# Nanobody variants against a Geobacteraceae CheW-like domain

Target, a CheW-like domain-containing protein from Geobacteraceae (possibly just one domain of it): MEERLLLFTLHGKGYAFELQEVAEVMEPLESYPIPKAPPHFVGLINFHGALTALVDLRLYLGQGRQTRNQGKVLVLDTRLAGLALWVDGVQSVVPASTVLARSAGDGGLWDEVLETAQGAYRLLRVGTLLDSLEKGLAGSA

Starting nanobody (VHH, 115 residues): QLQLVESGGGLVQAGGSMRLSCAASRNIEYYVVGWHRQAPGKQRELVAKIDGDDTDYADSVKGRFTISRDNTKNTVYLQMNSLKVEDTAVYYCAARAFYIRAPYWGQGTQVTVSS

Modelled complex:
């Protein structure tokens, strides 16, 4: 019943996942190209023998392309997705009890904003992110 | 949710031709789409796959089957020529967006090749 949050950053803004939705935090690594994929699909990586799509989350959010060999890679729970996210940095893992207040998000990728002593963090969900990425593939036509 | 509906199956004489269609509920341009088949008591096997402009076929159907896509109709086709009795199976369409999620499957269409 331990509810913990992984806090991370993109372009100076705070984001969070529930820790159980993240399998591993890794250093940036080389990926294999995915032909004809949208630009934010950086490539495929090998995560413990499984092919996993690496997404430049900063680029997907319209905040500019990631800098080579910088940032961190968040590999998402493999039961939920074959997906990894390239982000600017990981700040910490904190208990959910450190959240001081919750407010409404933008109604898109985050429905909640978590207020903490360290600032505001936009709570992401793997399922919502997957739906958004997949819809973007369909809607780009 | 992506929905796939197969059509075009039925009874055909050996040596004949048949065209299967897989209609998608939305744009599938960026999906990898495959046709699979399953004969009674056999494992489901990949028959043909299309990924962008790239196609790949099982050895048992090379030269006889052609997979194609019409993105304006959100439809993938399987043209089957020179049909054999051993091509008899339920044919399934499958689509996936790279590796980010498990494939979506249609309900299948029966193809029966009589001698």
């Amino acid at each position: 019943m331990e509810e913990r949050l992984l806090l991370f950053t993109l372009h100076g803004k705070g984001y969070a996942f529930e820790l159980q939705e993240v399998a591993e935090v890794m250093e940036p690594l080389e990926s294999y190209p995915i032909p004809k994929a949208p630009p934010h699909f950086v490539g495929l990586i090998n995560f413990h023998g499984a092919l996993t799509a690496l997404v430049d989350l900063r680029l997907y959010l319209g905040q500019g392309r990631q800098t080579r060999n910088q940032g961190k890679v968040l590999v998402l729970d493999t039961r939920l997705a074959g997906l990894a996210l390239w982000v600017d940095g990981v700040q910490s893992v904190v208990p959910a009890s450190t959240v001081l207040a919750r407010s409404a998000g933008d109604g898109g990728l985050w429905d909640e904003v978590l207020e903490t002593a360290q600032g505001a963090y936009r709570l992401l969900r793997v399922g919502t992110l997957l739906d958004s990425l997949e819809k973007g593939l369909a809607g780009s036509a | 949710q992506l929905q796939l509906v197969e059509s075009g199956g039925g009874l055909v004489q050996a040596g004949g031709s048949m065209r299967l269609s897989c209609a998608a509920s939305r744009n599938i341009e960026y999906y990898v789409v495959g046709w699979h088949r399953q004969a009674p008591g056999k494992q489901r096997e990949l028959v043909a796959k299309i990924d962008g402009d790239d196609t790949d076929y099982a050895d048992s159907v090379k030269g006889r089957f052609t997979i194609s896509r019409d993105n304006t109709k959100n439809t993938v086709y399987l043209q089957m020529n020179s049909l054999k009795v051993e091509d008899t199976a339920v044919y399934y369409c499958a689509a996936r967006a790279f590796y980010i999620r498990a494939p979506y499957w249609g309900q299948g269409t029966q193809v029966t090749v009589s001698s």

Numbering runs sequentially along each chain, not by an antibody scheme. No experiments stand behind the structures or binding outcomes here; both are computed predictions.

The site combined a target helix carrying L130, L133, E134 and L137, a hydrophobic patch around target I34, F41 and A53, and a target loop from T78 to G82. In the starting model, the binder's CDR3 laid F98, Y99 and I100 against nonpolar surface. Binder R26, Y31, R101 and Y104 gathered around target E134, and binder D53 formed a salt bridge with target K36. Each variant was made from the best design so far, which I call the parent.

## CDR3 and CDR1 around the target helix

The binder was changed by I100->V, and what followed for predicted binding was enhancement. In CDR3, I100 had rested against target L130 and shared a backbone hydrogen bond with target G82. The smaller valine only grazed target L80 and A81, and the whole pose shifted. Binder Y30 gained a hydrogen bond to the backbone of target K36 and contact with A37. Binder F98 traded target A37 and L137 for A53, and binder R26 drew back from target A138. The gain probably came from this reseating more than from the valine's own contacts. The variant became the parent.

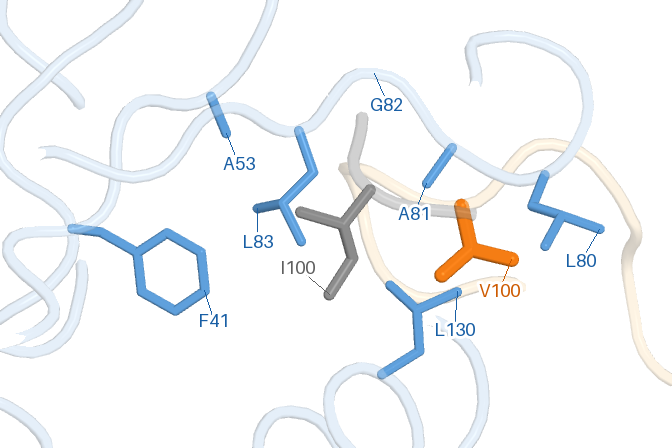
I100->V near target L80, A81, G82 and L130, with the old side chain gray, the new one orange and target residues blue. The close-ups each come from a single predicted structure, whose polar contacts are dashed; the text goes by what most predictions agree on, which may be fewer bonds.

The Y31->S variant, set against the parent, was predicted to be a far weaker binder. Y31, in CDR1, had both leaned on target E134 and hydrogen-bonded to it, whereas the serine variant could not be placed reliably on the target. Serine keeps a hydroxyl, but presumably holds it too far from the glutamate, and it offers no ring to lie along that side chain. Y31 stayed.

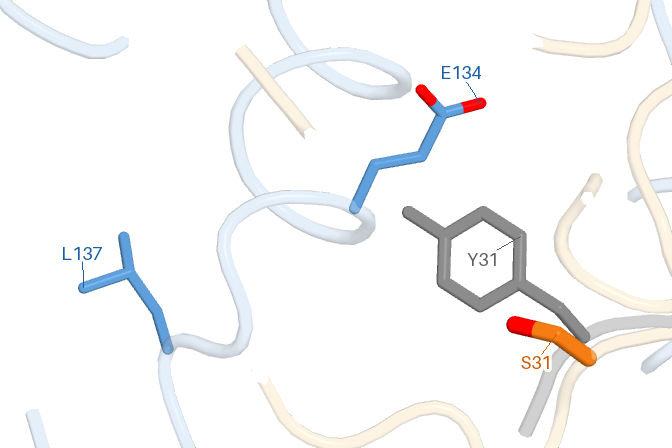
Y31->S beside target E134 and L137.

Under Y99->V, predicted affinity went down sharply. In the shifted pose, binder Y99 sat among target F41, L130 and L137, hydrogen-bonded to the backbone of target E134, and paired its own backbone with target G82. With valine, no convincing bound structure emerged. A short, branched side chain probably could not span the space between those hydrophobic residues, so being nonpolar was not enough. The mutation was dropped.

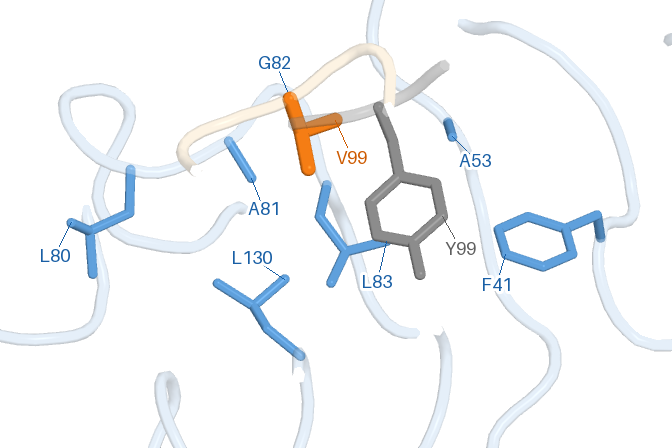
Y99->V laid onto the parent's pose, with target F41, A53, G82 and L130.

As a variant of the parent, R26->S was a much weaker binder in the prediction. This CDR1 arginine had only brushed target E134 and A138, yet replacing it left the binding mode uncertain. The contacts do not explain a loss that large, and R26 was retained.

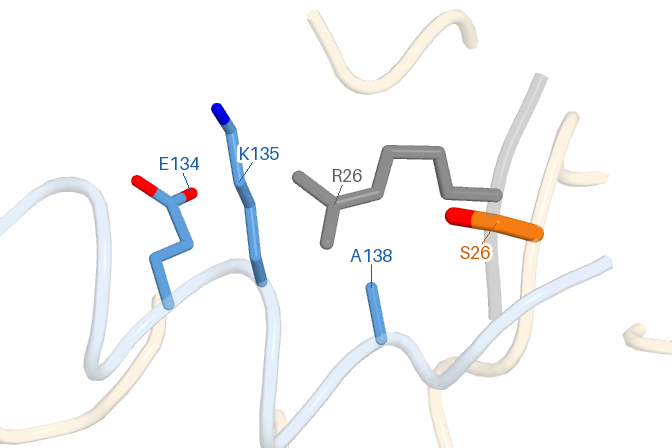
R26->S near target E134, K135 and A138.

The binder was changed by Y104->F, and the computed result was a large impairment of binding. Y104, at the end of CDR3, had lain against target E134 and hydrogen-bonded to it. The phenylalanine variant gave no dependable model of the complex. Because this mutation removes only the hydroxyl, it points to that hydrogen bond as important. A carboxylate partly covered by a binder generally needs donors to replace the water it loses. The parent kept Y104.

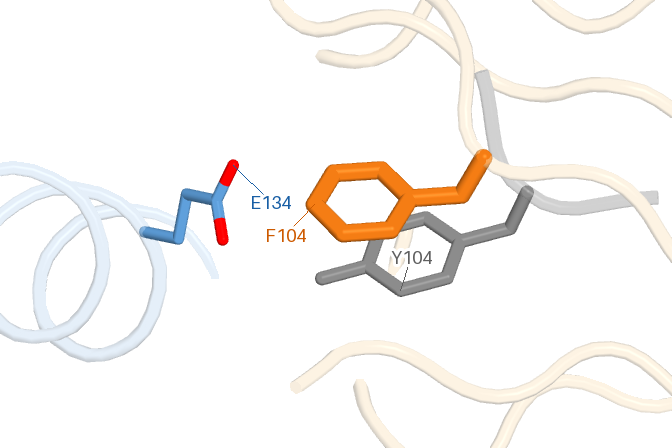
Y104->F next to target E134.

## The CDR2 edge

The D53->E variant, set against the parent, was predicted to be an equivalent binder. Binder D53 no longer held its starting salt bridge to target K36, and the longer glutamate found no consistent partner either. Elsewhere, binder R26 picked up target A138 and binder R101 picked up target T78, with no net benefit. Swapping one acid for another apparently mattered little at a position this disengaged, so D53 remained.

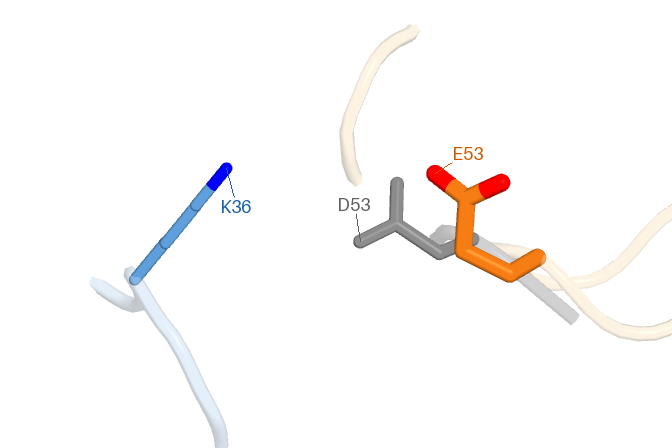
Binder D53->E with target K36.

## CDR3 between the helix and the T78–G82 loop

Under Y99->F, modelled affinity went up. Phenylalanine kept the contacts with target F41, L130 and L137 and the backbone bond to G82. It gave up the hydrogen bond to the backbone of target E134, but now fitted against L133 and E134. The likely reading is that this mostly hydrophobic recess suited a plain ring better than one tipped with a hydroxyl. That fits the valine result, where the ring itself was lost. It also contrasts with binder position 104, where the same substitution removed a donor to the glutamate. F99 was carried forward.

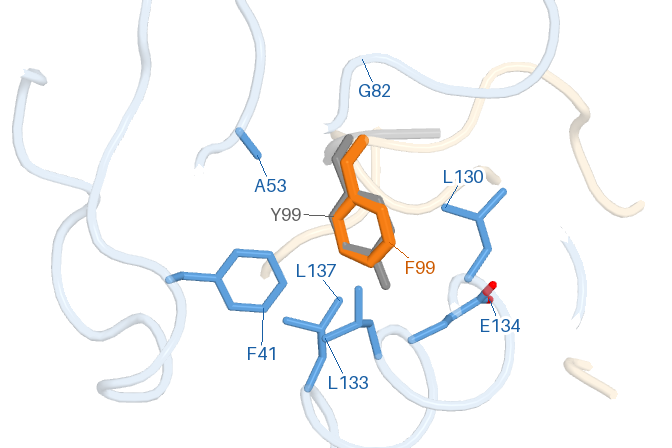
Y99->F among target F41, L130, L133, E134 and L137.

As a variant of this new parent, V100->I was a stronger predicted binder. Valine had made only glancing contact with target L80, A81, L130 and E134. Isoleucine settled against L130 and E134, while binder F99 lost its contact with the latter. This restored the starting residue, but in a design with F99 and a shifted pose, where the extra carbon could apparently be put to use against the helix. The preference between two similar residues can therefore depend on their surroundings. I100 went into the parent.

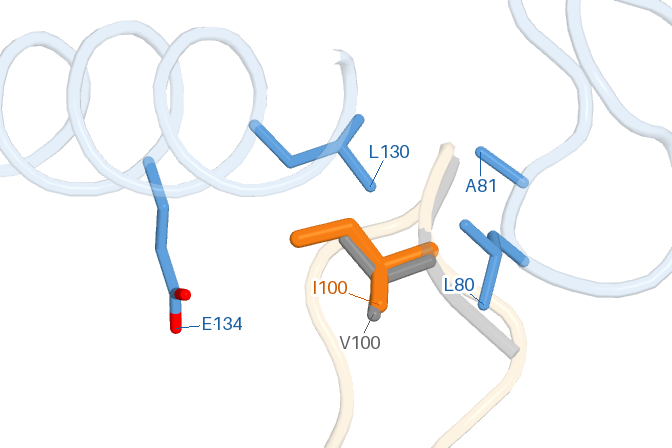
V100->I with target L80, A81, L130 and E134.

The binder was changed by R101->M, with no net effect on predicted binding. R101 had started out in salt bridges with target D131 and E134, but by now it lay along target T78, R79 and L80, bonded backbone to backbone with L80. Methionine preserved that bond and touched target L80 and A81. The positive charge thus seemed dispensable here, though with nothing gained the parent kept arginine.

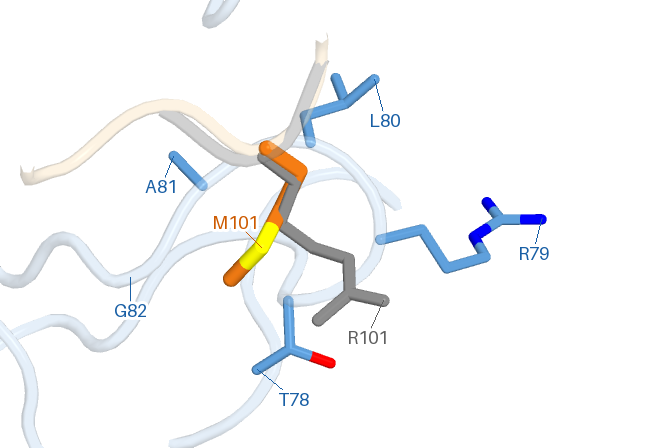
R101->M along target T78, R79, L80, A81 and G82.

## The helix face and its flanking loops

The Y31->H variant, set against the parent, was predicted to bind more weakly. Histidine still hydrogen-bonded to target E134 but lacked tyrosine's close packing against it, and neighbouring binder Y30 lost contact with target P38. Together with the serine result, this suggests that position 31 needed a large ring as well as a donor. Y31 was kept.

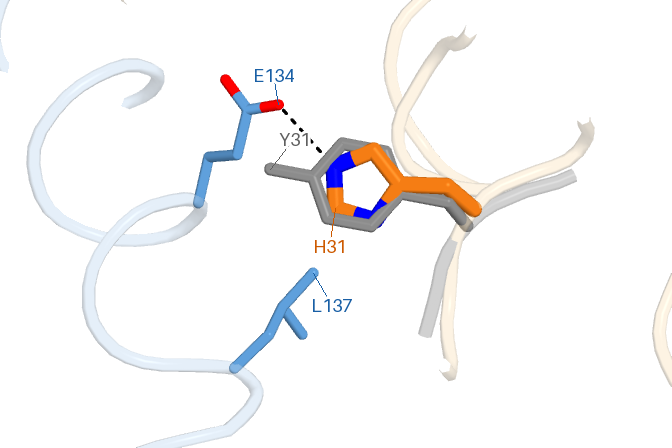
Y31->H beside target E134 and L137.

Under I100->G, computed affinity fell steeply. Isoleucine's packing against target L130 and E134 dwindled to a faint touch on L130. Binder F99 gained target L83 and E134, but binder R101 lost its backbone bond to target L80, and binder Y30 lost target P38. Glycine removes the side chain and frees the backbone, so it may have loosened CDR3 in a way that valine and isoleucine, both branched near the backbone, did not. The parent was unchanged.

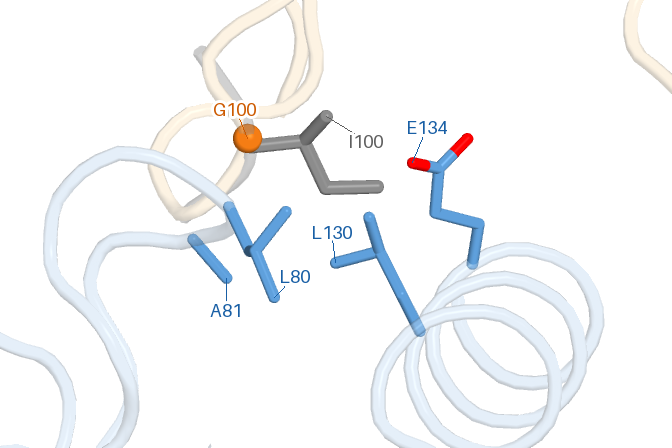
I100->G with target L80, A81, L130 and E134.

As a variant of the parent, R101->K was predicted to be an equally effective binder. Lysine kept the backbone pairing with target L80, lay against L80 and A81, and hydrogen-bonded to the backbone of T78 in place of arginine's packing there. As with methionine, the side-chain contacts changed while the main-chain bond survived, which may be why the swap made so little difference. It was not adopted.

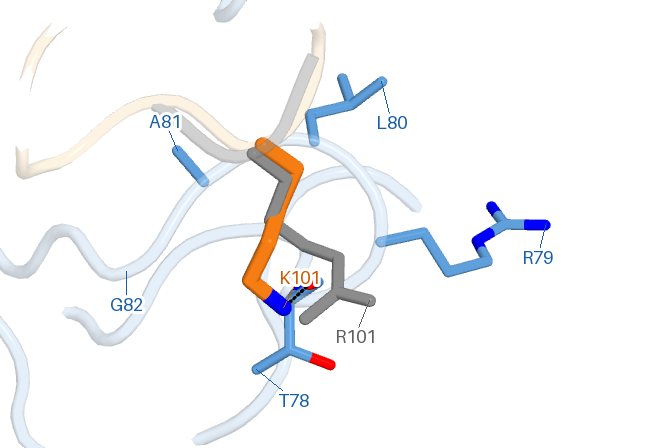
R101->K along the target loop from T78 to G82.

The binder was changed by Y30->W, and enhanced binding followed in the prediction. This CDR1 tyrosine had contacted target K36, A37, P38 and L137 and hydrogen-bonded to the K36 backbone. Tryptophan gave up that bond and P38, kept the other contacts and reached target I34. Binder R101 also gained contact with target A81. The broader indole plausibly covered more of the hydrophobic patch that binder F98 already occupied, outweighing the lost hydrogen bond. W30 joined the parent.

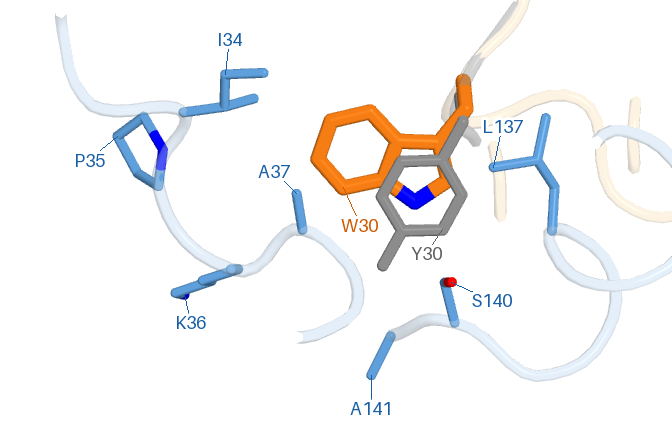
Y30->W among target I34, K36, A37 and L137.

## The I34–F41–A53 patch

The F98->L variant, set against the parent, was a far weaker predicted binder. In CDR3, F98 had nestled against target I34, F41 and A53, and with leucine there was no trustworthy placement of the nanobody. Leucine is hydrophobic, but it is smaller and lacks a flat face, so it probably could not fill the same space. F98 stayed.

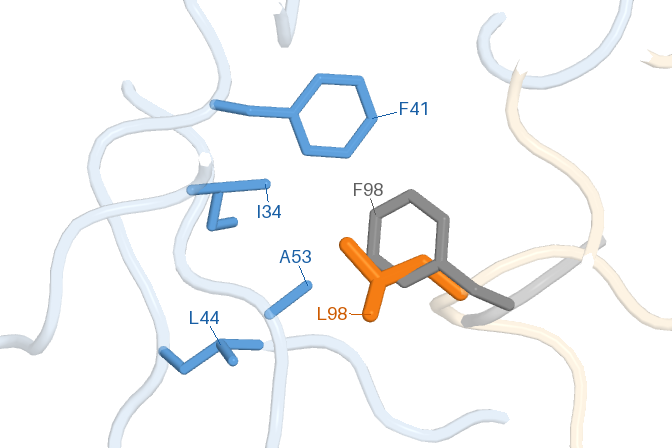
F98->L at target I34, F41, L44 and A53.

Under F98->M, expected affinity also dropped a long way. The ring's contacts with target I34, F41 and A53 again gave way to an unresolved binding mode. Methionine has more reach and flexibility than leucine, so the two results together suggest a need for the ring's bulk and rigid shape. No other aromatic was tried here, and the parent retained phenylalanine.

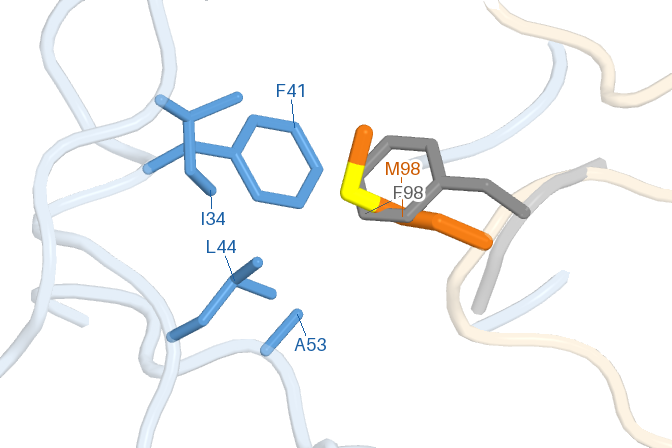
F98->M at target I34, F41, L44 and A53.

## The arginines of CDR1 and CDR3

As a variant of the parent, R26->N was modelled as an equally effective binder. In this parent R26 formed a salt bridge with target E134, whereas asparagine rested against target A138. The salt bridge therefore looked replaceable, and lost charge alone is a poor explanation for the earlier serine result. The two mutations were made in different parents, so either the side chain or the background could account for the difference. R26 was left in place.

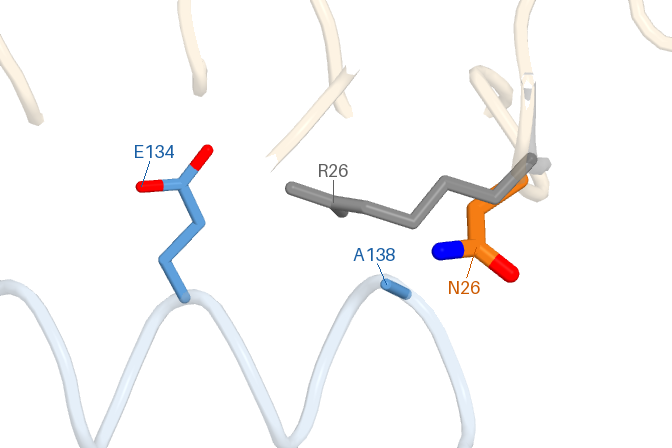
R26->N near target E134 and A138.

The binder was changed by R101->I, and predicted binding showed no net change. Arginine's hydrogen bond to the backbone of target T78 disappeared, but isoleucine kept the contacts with target R79, L80 and A81 and the backbone pairing with L80. Even a branched nonpolar residue was tolerated, supporting the idea that this position contributed mainly through its backbone. The parent kept R101.

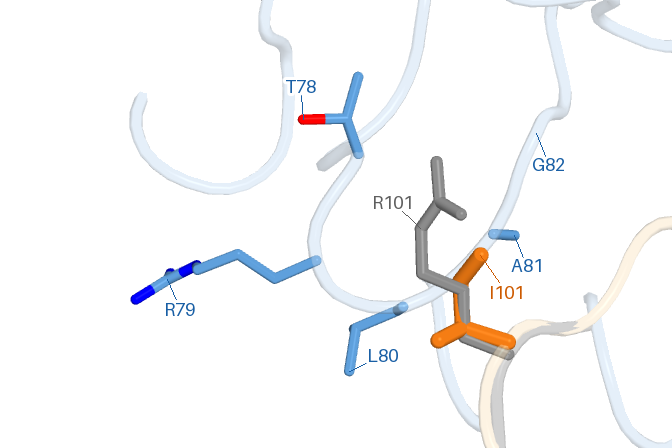
R101->I along target T78, R79, L80, A81 and G82.

## The interface as a whole

The best design carried Y30->W/Y99->F, with position 100 back at isoleucine, and was predicted to bind far better than the start, with a confidently modelled interface.

Its sequence: QLQLVESGGGLVQAGGSMRLSCAASRNIEWYVVGWHRQAPGKQRELVAKIDGDDTDYADSVKGRFTISRDNTKNTVYLQMNSLKVEDTAVYYCAARAFFIRAPYWGQGTQVTVSS

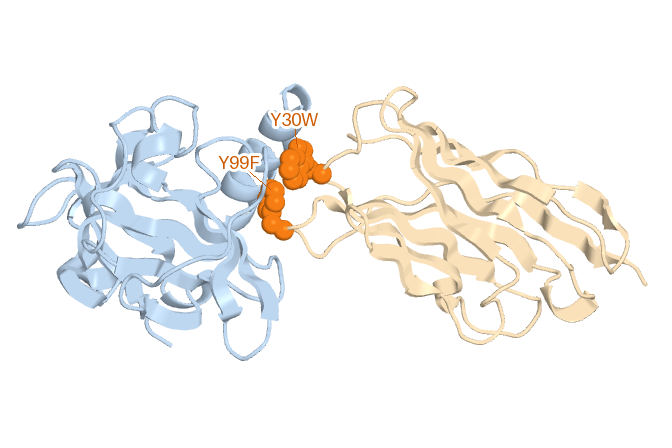
The whole final complex, with the target pale blue, the binder pale orange and the side chains that differ from the start as orange spheres.

Against this target, the predictions favored aromatic cover for the hydrophobic surface. Binder F98 sat on target I34, F41 and A53, binder F99 fitted between target F41 and the helix leucines, and binder W30 spanned target I34, K36, A37 and L137. Target E134 called for rings that also donate hydrogen bonds, which binder Y31 and Y104 supplied. Alongside F99, isoleucine was the preferred residue at binder position 100, and the backbone on either side of it paired with target G82 and L80.

There was latitude at binder position 101, which accepted methionine, lysine and isoleucine, and at binder position 53, which accepted either acid. Position 26 warrants caution, since asparagine was tolerated in one parent and serine was very costly in another. The predictions argued against replacing the rings at 98 or 99 with aliphatic side chains, putting glycine at 100, shrinking Y31 or removing the hydroxyl from Y104.